A methionine in a loop, just after a lysine and an arginine, marks this site on a CheW-like domain-containing protein from Gammaproteobacteria incertae sedis. The binder is an 86-residue minibinder. Every structure and binding effect here is computed, and none is an experimental finding.

Target sequence: MQLLLFRIADQRYALDIKQVAEIAPLTRLSHLPQAPDYIAGVMNYRGEPVPVVDICHLATGSTCAKRMSTRTVLVNYPLTDGDIRVLGLLAEGATEILQRERDQFSDPGVVQPNAPYLGDVLNEAGEMIQLVDVDALLNDEVRAIIFTDRADVSGAS

Starting binder: NSIDFDSFRIEEGEFESGIRYQLFLRLDGKFYLLHLTSDKEKALKYAEAFISGGFDEFYLEEELAQRFNEAFQNKDIDEVKKIYNQ

A model of the two together, with the target as the first chain:
């Protein structure tokens, strides 16, 4: 499997590149009122509004550092109705792709109830890399806020 | 001792999700991923922006873009690495 490596608070994480549509620079975001603080805002992606999660803020309460290596990672996010939406993720150090086999990952051996998106771990040269499950980043309430159907606004018939 | 900043590399790769284009910057003999996309022309435009300093089109934060372009044009590799988070 191909993995995009990134950092949260100097810890190493990975996500499956199969879900990644694009890795783009930091971009200007419009504020989204009433969203949780870890929703960094909304960007224009190919003419469509795309919500952006600050994954550092989600995990630690502190925003990502604004460096060249901090990226907007655009992922395909499945909704429960089978629709696929684009979600942006701000991630620090999102600059390396790693090829590893699934059998190199293990159970982390601890329960992380406040971070259901954290998965299995890989030991890489004495450092642990933890998988992030993109589909588990958001709960139903947040999905309802940020993935609002805009058809009514556009005068859908 | 100094590494030239004029090396950008676009690689076409076959991923499980299809063909992707990866834009790399070479710093000090290492390659750093700047951009990944299925759109070849977009990858080329990012490369041109890095060379010419025209990042405004890609909505990079003005202060970060300005610092990077200044360090890059001055061939200040230590400052470029610092900005890039080496």
């Amino acid at each position: 499997m191909q993995l995009l490596l990134f950092r949260i608070a100097d810890q190493r994480y990975a996500l499956d590149i199969k879900q990644v549509a694009e890795i783009a620079p930091l971009t200007r975001l419009s504020h989204l009122p009433q969203a949780p603080d870890y929703i960094a805002g909304v960007m224009n992606y190919r003419g469509e509004p795309v919500p952006v999660v600050d994954i550092c803020h989600l995990a630690t309460g502190s925003t990502c550092a604004k460096r060249m290596s901090t990226r907007t990672v655009l992922v395909n996010y499945p909704l429960t109705d089978g629709d696929i939406r684009v979600l942006g993720l701000l991630a620090e150090g999102a600059t390396e792709i790693l090829q590893r086999e699934r059998d190199q990952f293990s159970d982390p051996g601890v329960v992380q109830p406040n971070a259901p998106y954290l998965g299995d771990v890989l030991n890489e040269a004495g450092e642990m890399i933890q998988l992030v499950d993109v589909d588990a980043l958001l709960n139903d309430e947040v999905r309802a806020i940020i993935f609002t159907d805009r058809a009514d606004v556009s005068g859908a018939s | 001792n100094s590494i030239d900043f004029d090396s950008f590399r676009i690689e076409e790769g076959e991923f499980e999700s299809g063909i992707r284009y990866q834009l790399f910057l070479r710093l000090d003999g290492k390659f750093y991923l700047l951009h990944l996309t299925s759109d070849k022309e977009k990858a080329l435009k990012y490369a041109e922006a890095f060379i010419s300093g025209g990042f405004d089109e890609f909505y990079l934060e003005e202060e970060l873009a300005q610092r990077f372009n200044e360090a890059f044009q001055n061939k200040d590799i230590d400052e470029v690495k610092k900005i890039y988070n080496q």

Initially, the binder's third strand makes backbone hydrogen bonds with the target's Ile23 and Thr95, while its helices gather around that methionine, Met68. Each candidate is compared with the reference, the leading design at that point. Replacements are always in the binder, and the partners named for them belong to the target.

## Phe15, Glu16 and Asp39

What does F15S/E16Q/D39N do to the binder's loops? Phe15 lies against Gln2 and Ile17, Glu16 forms a salt bridge with Lys18, and Asp39 grazes Arg46. Predicted affinity is about unchanged, so the reference stays. Ser15 and Gln16 both meet Lys18, and a new backbone hydrogen bond from Gln16 may offset the lost bridge.

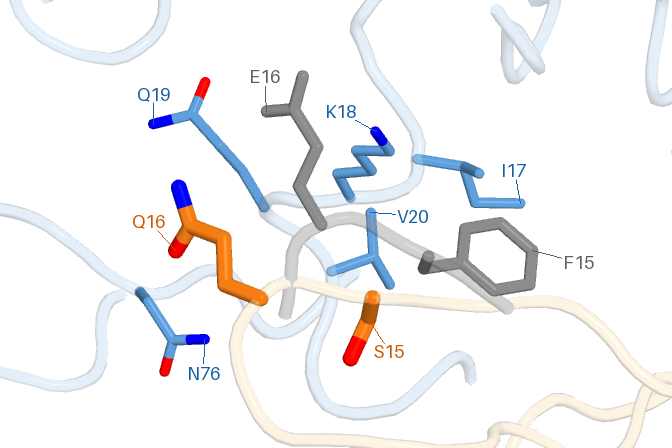
F15S/E16Q near target Ile17, Lys18 and Gln19, with the old binder overlaid on the new pose, old side chains gray, new ones orange and target residues blue. These views use one predicted model apiece and draw its polar contacts as dashes; the text counts only contacts that most of the models share.

## Leu34 and Thr37

How does the third strand take L34D/T37S? Leu34 bonds to Arg71 through its backbone, and Thr37 touches Glu22. The predicted effect is positive, and this becomes the reference. Asp34 adds a salt bridge with Arg71, while Ser37 still touches Glu22. Charge pairing plausibly helps, though neither replacement is tested alone.

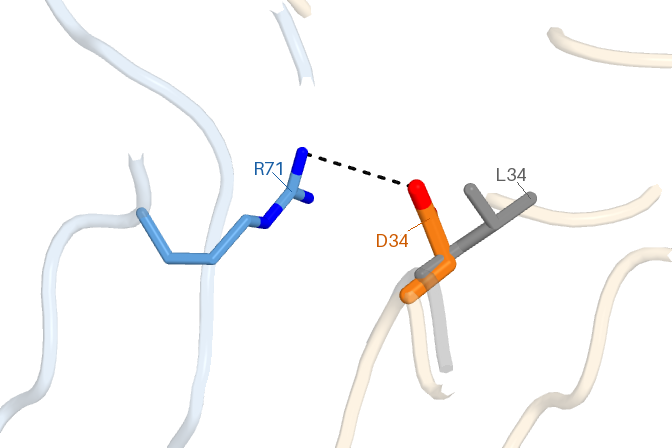
L34D beside target Arg71.

## Glu62, Lys82 and Tyr84

What follows from E62R/K82E/Y84F in the helices? Glu62 brushes Arg28, Lys82 has no lasting partner, and Tyr84 lies against Met68 and Ser69, with backbone bonds to both. The candidate is predicted to bind far worse. No reliable pose emerges, so neither the charge reversals nor the lost hydroxyl can be singled out.

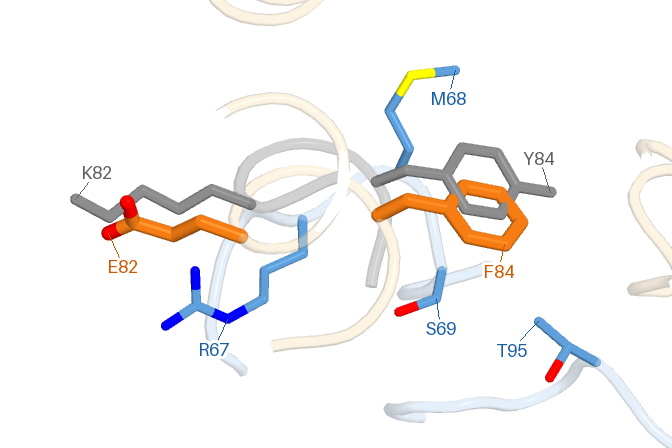
Y84F/K82E with target Arg67, Met68, Ser69 and Thr95.

## Leu33, Tyr46 and Tyr84

What about L33F/Y46N/Y84F? In the third strand, Leu33 pairs with Thr95 and touches Ile97. Tyr46 in the first helix covers Pro25, and Tyr84 adjoins Met68 and Ser69. Predicted affinity decreases sharply, again without a dependable pose. Y84F is common to both setbacks, which makes it a suspect.

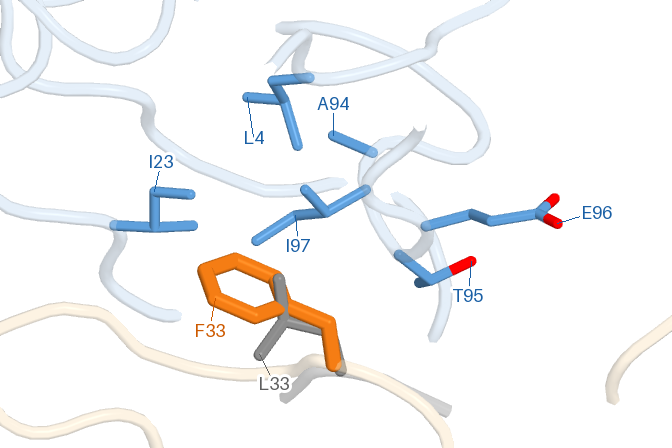
L33F among target Leu4, Ile23, Thr95 and Ile97.

## Ser17 and Lys82

How does S17K/K82R fare? Loop residue Ser17 only skims Lys18, and Lys82 in the last helix has no regular contact. The modelled interaction gets weaker. Lys17 now lies against Lys18 and Arg82 approaches Arg67, so repulsion between positive charges is a possible cause.

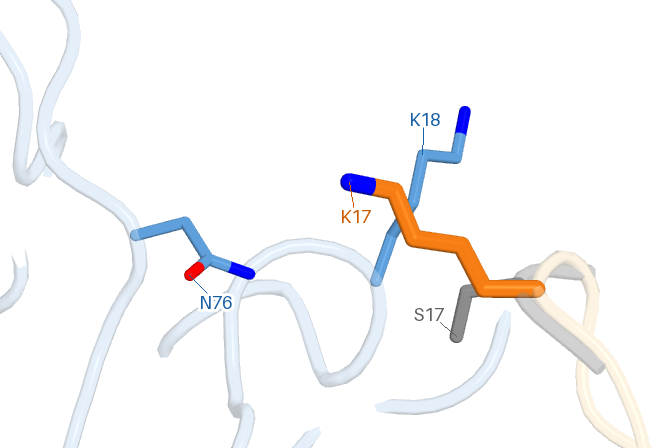
S17K near target Lys18 and Asn76.

## Asp34 and Tyr59

What changes with D34N/Y59W? Asp34 holds the salt bridge to Arg71, and loop residue Tyr59 touches Pro25 and Met68. The pair is predicted to be tolerated, without displacing the reference. Asn34 hydrogen-bonds to Arg71, apparently an adequate substitute, while Trp59 makes only glancing contact with Leu26 and Met68.

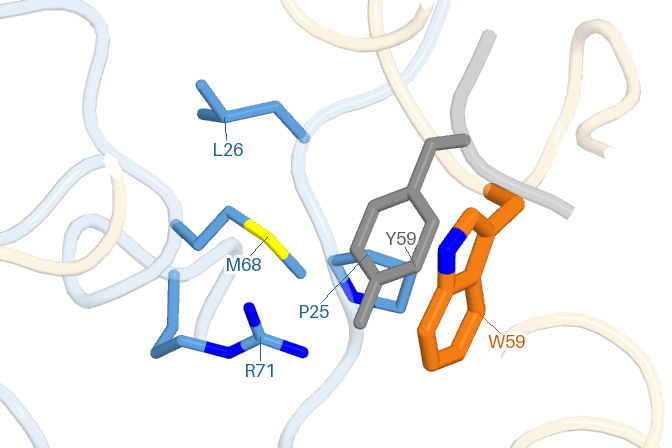
Y59W with target Pro25, Leu26, Met68 and Arg71.

## Leu33, Asp34 and Leu36

Where does L33H/D34N/L36I lead? Along the third strand, Leu33 meets Thr95 and Ile97, Asp34 pairs with Arg71, and Leu36 touches Ile17 and Ile23. The predicted effect is negative. The backbone bonds survive and Ile36 also reaches Val20 and Glu22, but Asn34 has no side-chain bond to Arg71. Polar histidine may be a poor neighbour for the greasy Ile97.

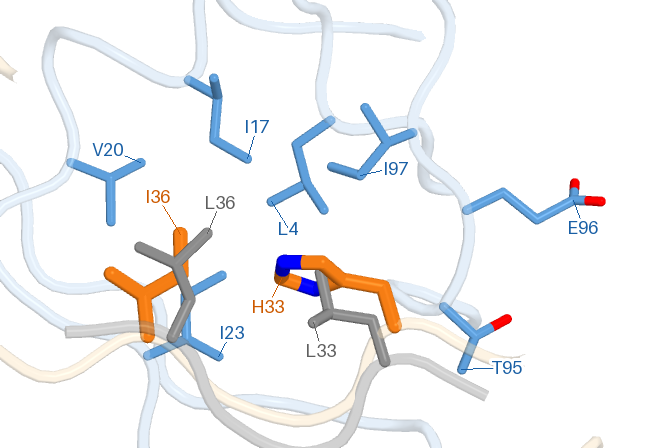
L33H/L36I facing target Ile17, Val20, Ile23, Thr95 and Ile97.

## Phe55 and Leu64

What happens around target Met68 with F55H/L64Y? Phe55 touches it from a loop, and Leu64 in the second helix lies along Lys66, Arg67 and Met68. This candidate is predicted to bind worse. Tyr64 hydrogen-bonds to the Lys66 backbone, but both new residues let go of Met68, probably costing useful hydrophobic cover.

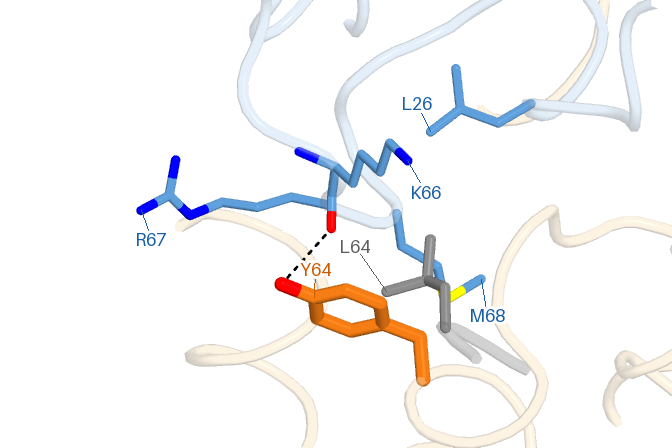
L64Y beside target Leu26, Lys66, Arg67 and Met68.

## Tyr59, Leu60 and Leu64

How does the same region respond to Y59D/L60M/L64I? Tyr59 touches Pro25 and Met68, its loop neighbour Leu60 meets Arg28, and Leu64 spans Lys66 to Met68. Predicted affinity increases, giving a new reference. Met60 takes over the Pro25 and Met68 contacts, Ile64 keeps leucine's partners, and Asp59 only brushes Pro25. The trio may work by preserving hydrophobic cover while adding an acid near a basic patch.

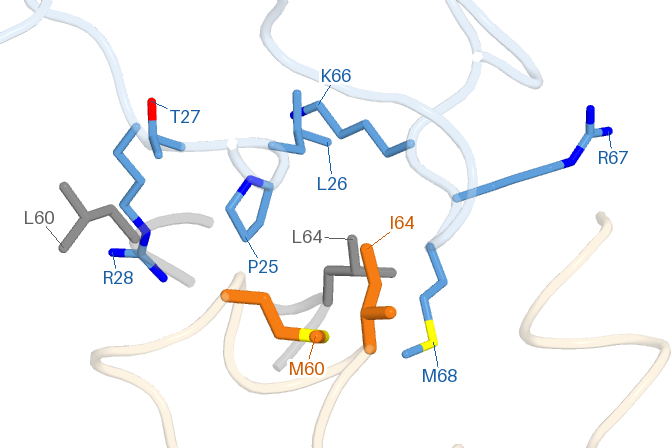
L64I/L60M with target Pro25, Arg28, Lys66, Arg67 and Met68.

## His35, Met60 and Tyr84

What comes of H35A/M60I/Y84F? Strand residue His35 hydrogen-bonds to the Ile23 backbone, Met60 touches Pro25 and Met68, and Tyr84 rests against Met68. The combination is predicted to be severely damaging. Ala35 loses the bond, Ile60 keeps only Pro25, and Phe84 turns to Ser69, Arg71 and Thr95. Two residues leaving Met68 could contribute.

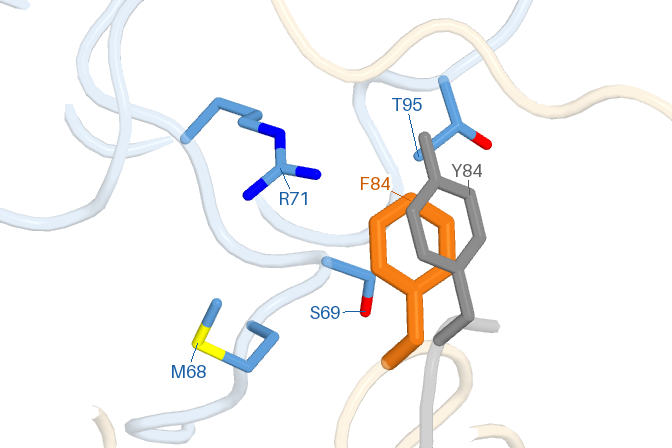
Y84F among target Met68, Ser69, Arg71 and Thr95.

## His35 and Tyr84

And H35S/Y84L? This alters the His35 side chain that bonds to Ile23 and the Tyr84 ring beside Met68. The modelled interaction gets much weaker. With no trustworthy pose, contacts cannot explain it, though position 84 has again lost its tyrosine.

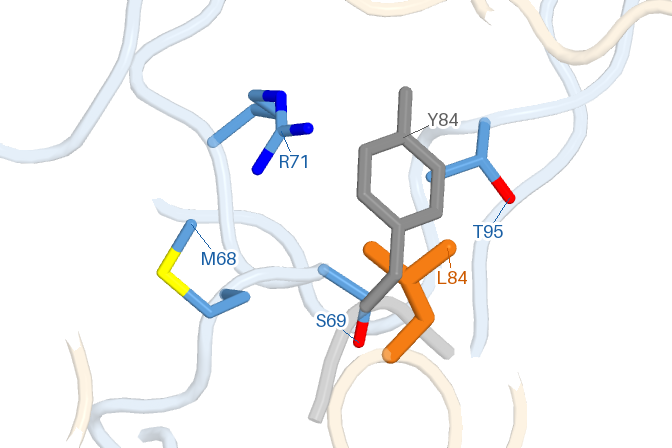
Y84L with target Met68, Ser69, Arg71 and Thr95.

## Met60, Ile77 and Tyr84

What does M60I/I77F/Y84F bring? Met60 and Tyr84 both touch Met68, while Ile77 in the last helix has no stable partner. Predicted affinity decreases. Phe77 stays out of the interface, Ile60 touches only Pro25, and Phe84 makes a backbone bond with Ser69. Met68 again loses cover, which a new salt bridge from binder Asp59 to Arg28 seems unable to repay.

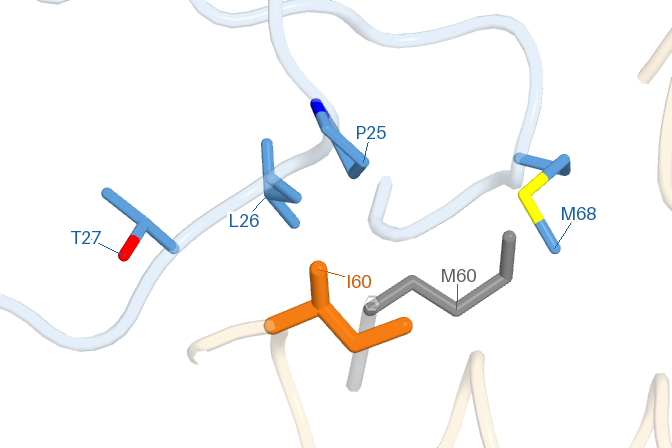
M60I near target Pro25, Leu26, Thr27 and Met68.

## Leu33, His35 and Lys42

What is the effect of L33F/H35I/K42D? Leu33 touches Ile23, Thr95 and Ile97, His35 bonds to Ile23, and Lys42 in the first helix forms a salt bridge with Glu22. The predicted effect is strongly negative. The binder shifts: Phe33 keeps its partners, Ile35 loses the hydrogen bond, and Asp42 pairs with Arg46 instead. Added strand bulk and the reversed charge may both disturb the fit.

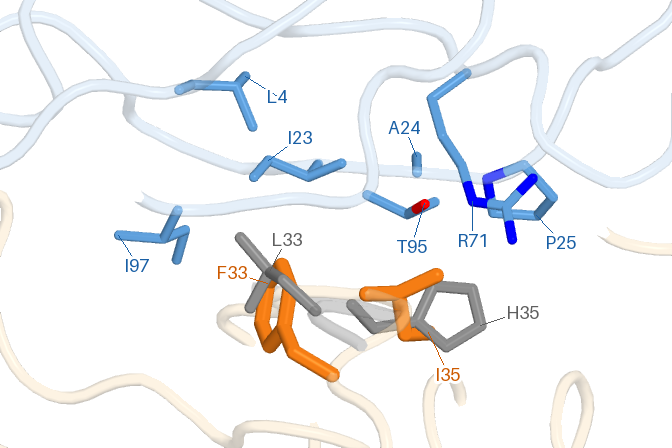
L33F/H35I with target Ile23, Ala24, Pro25, Thr95 and Ile97.

## His35, Leu36 and Glu61

How does H35G/L36K/E61P play out? His35 and Leu36 both bond to Ile23, Leu36 also touches Ile17 and Glu22, and loop residue Glu61 skims Leu26 and Arg28. The candidate is predicted to bind much worse and has no credible pose. Glycine could loosen the strand, and lysine would put a charge among hydrophobic side chains.

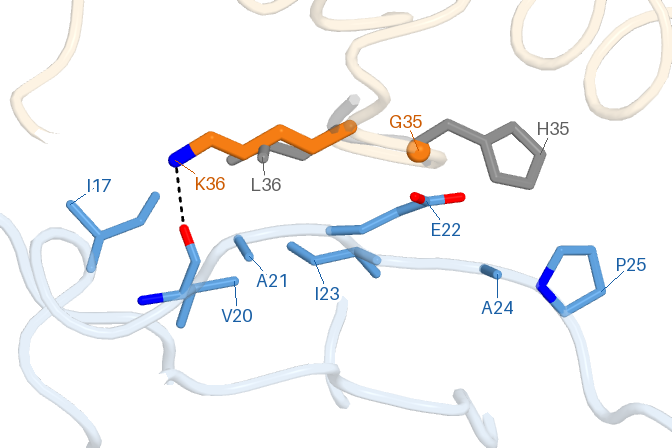
L36K/H35G near target Ile17, Val20, Glu22 and Ile23.

## Phe24 and His35

What do the strands make of F24L/H35L? Phe24 in the second strand reaches Ile97, and His35 in the third bonds to Ile23. The modelled interaction weakens. Leu24 no longer holds Ile97, perhaps being too short, and Leu35 trades the hydrogen bond for contact with Ala24. Either change could be responsible.

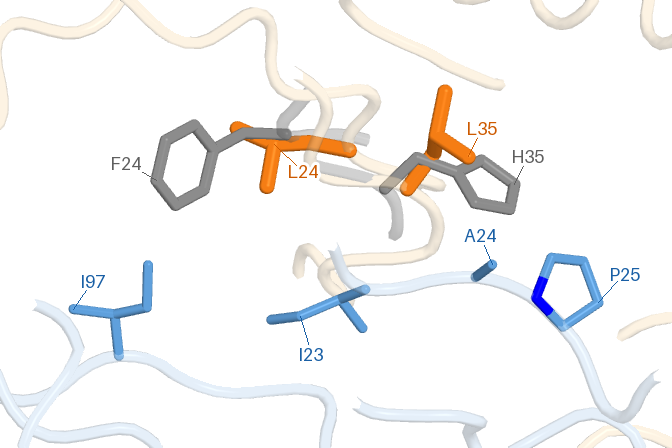
H35L/F24L with target Ile23, Ala24, Pro25 and Ile97.

## Asp34, Ile64 and Asn85

What results from D34V/I64T/N85L? Asp34 pairs with Arg71, Ile64 lines Lys66 to Met68, and Asn85 in the last helix grazes Arg7 and Ser69. The predicted effect is roughly neutral, and the reference stands. Val34 keeps only the backbone bond, Thr64 loses its contacts, and Leu85 stays peripheral. A new salt bridge from binder Asp59 to Lys66 may compensate.

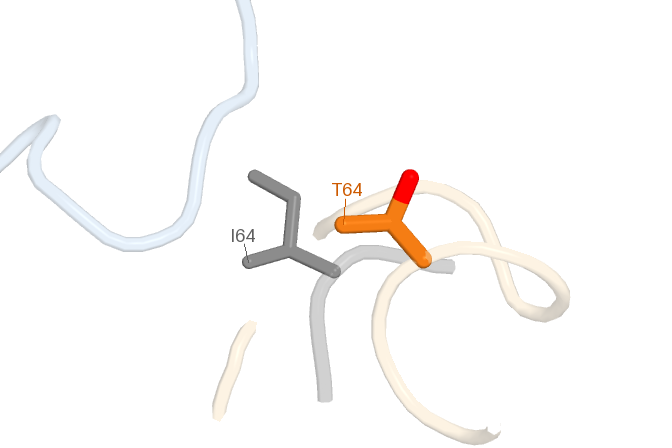
I64T, with the old binder overlaid on the new pose and no target residue close enough to draw.

## Lys30, Lys42 and Phe55

What does K30Q/K42D/F55L do? Lys30 in the third strand and Lys42 form salt bridges with Glu96 and Glu22 respectively, and Phe55 touches Met68. Predicted affinity decreases steeply. Leu55 keeps Met68, but both bridges disappear. Asp42 pairs with Arg46 yet sits close to Glu22, where like charges probably repel.

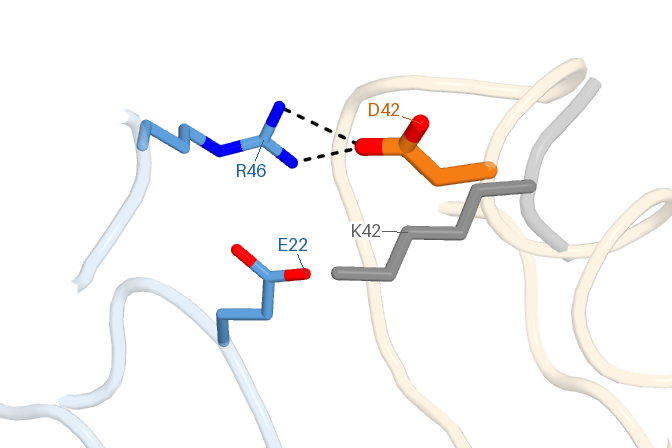
K42D with target Glu22 and Arg46.

## His35, Met60 and Asn85

How does H35A/M60I/N85L compare? His35 bonds to Ile23, Met60 covers Pro25 and Met68, and Asn85 lightly touches Arg7 and Ser69. The set is predicted to be advantageous and is carried forward. Ala35 gives up the bond, Ile60 settles against Arg67 and Met68, and the Leu85 backbone bonds to Arg7. Binder Tyr46 gains Glu22 and Ala24, possibly using room freed by alanine.

H35A/M60I fared badly alongside Y84F, so the difference lies in keeping Tyr84, adding Leu85, or both. Tyr84 now leaves Met68 and hydrogen-bonds to Arg71, suggesting a role for its hydroxyl.

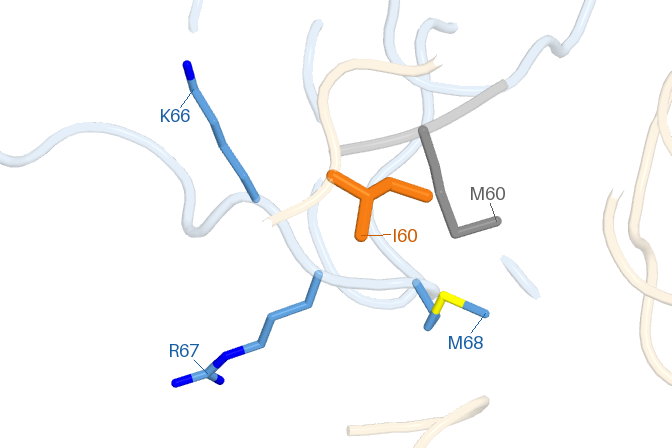
M60I beside target Lys66, Arg67 and Met68, with the old binder overlaid on the new pose.

## What the target wants

The best design carries L34D/H35A/T37S/Y59D/M60I/L64I/N85L, with position 60 having started as leucine. It is predicted to bind far better than the start, with a confidently modelled interface.

Final binder: NSIDFDSFRIEEGEFESGIRYQLFLRLDGKFYLDALSSDKEKALKYAEAFISGGFDEFDIEEEIAQRFNEAFQNKDIDEVKKIYLQ

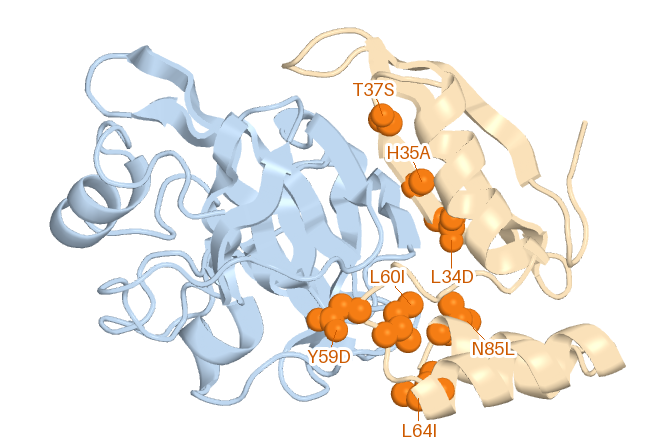
The final complex, target pale blue and binder pale orange, with side chains that differ from the start as orange spheres.

The predictions favor a binder strand paired with the target's Thr95 and Ile23, with leucines at 33 and 36 and Phe24 nearby to meet the target's isoleucines. They also favor hydrophobic cover for target Met68, supplied by the binder's Phe50, Phe55, Ile60, Ile64 and Phe68.

Around this core, the favored charges complement the target: binder Lys42 for Glu22, Lys30 for Glu96, Asp59 for Lys66 and Asp34 for Arg71, although position 34 can also accept neutral residues. Binder position 35 can be alanine in the right setting.

The predictions argue against replacing binder Tyr84 or placing an acid at 42, since every such candidate lost ground. They also discourage aromatic rings at 33, lysine at 36 and extra positive charge near target Lys18. These replacements all came in combinations, so their individual costs remain inferred.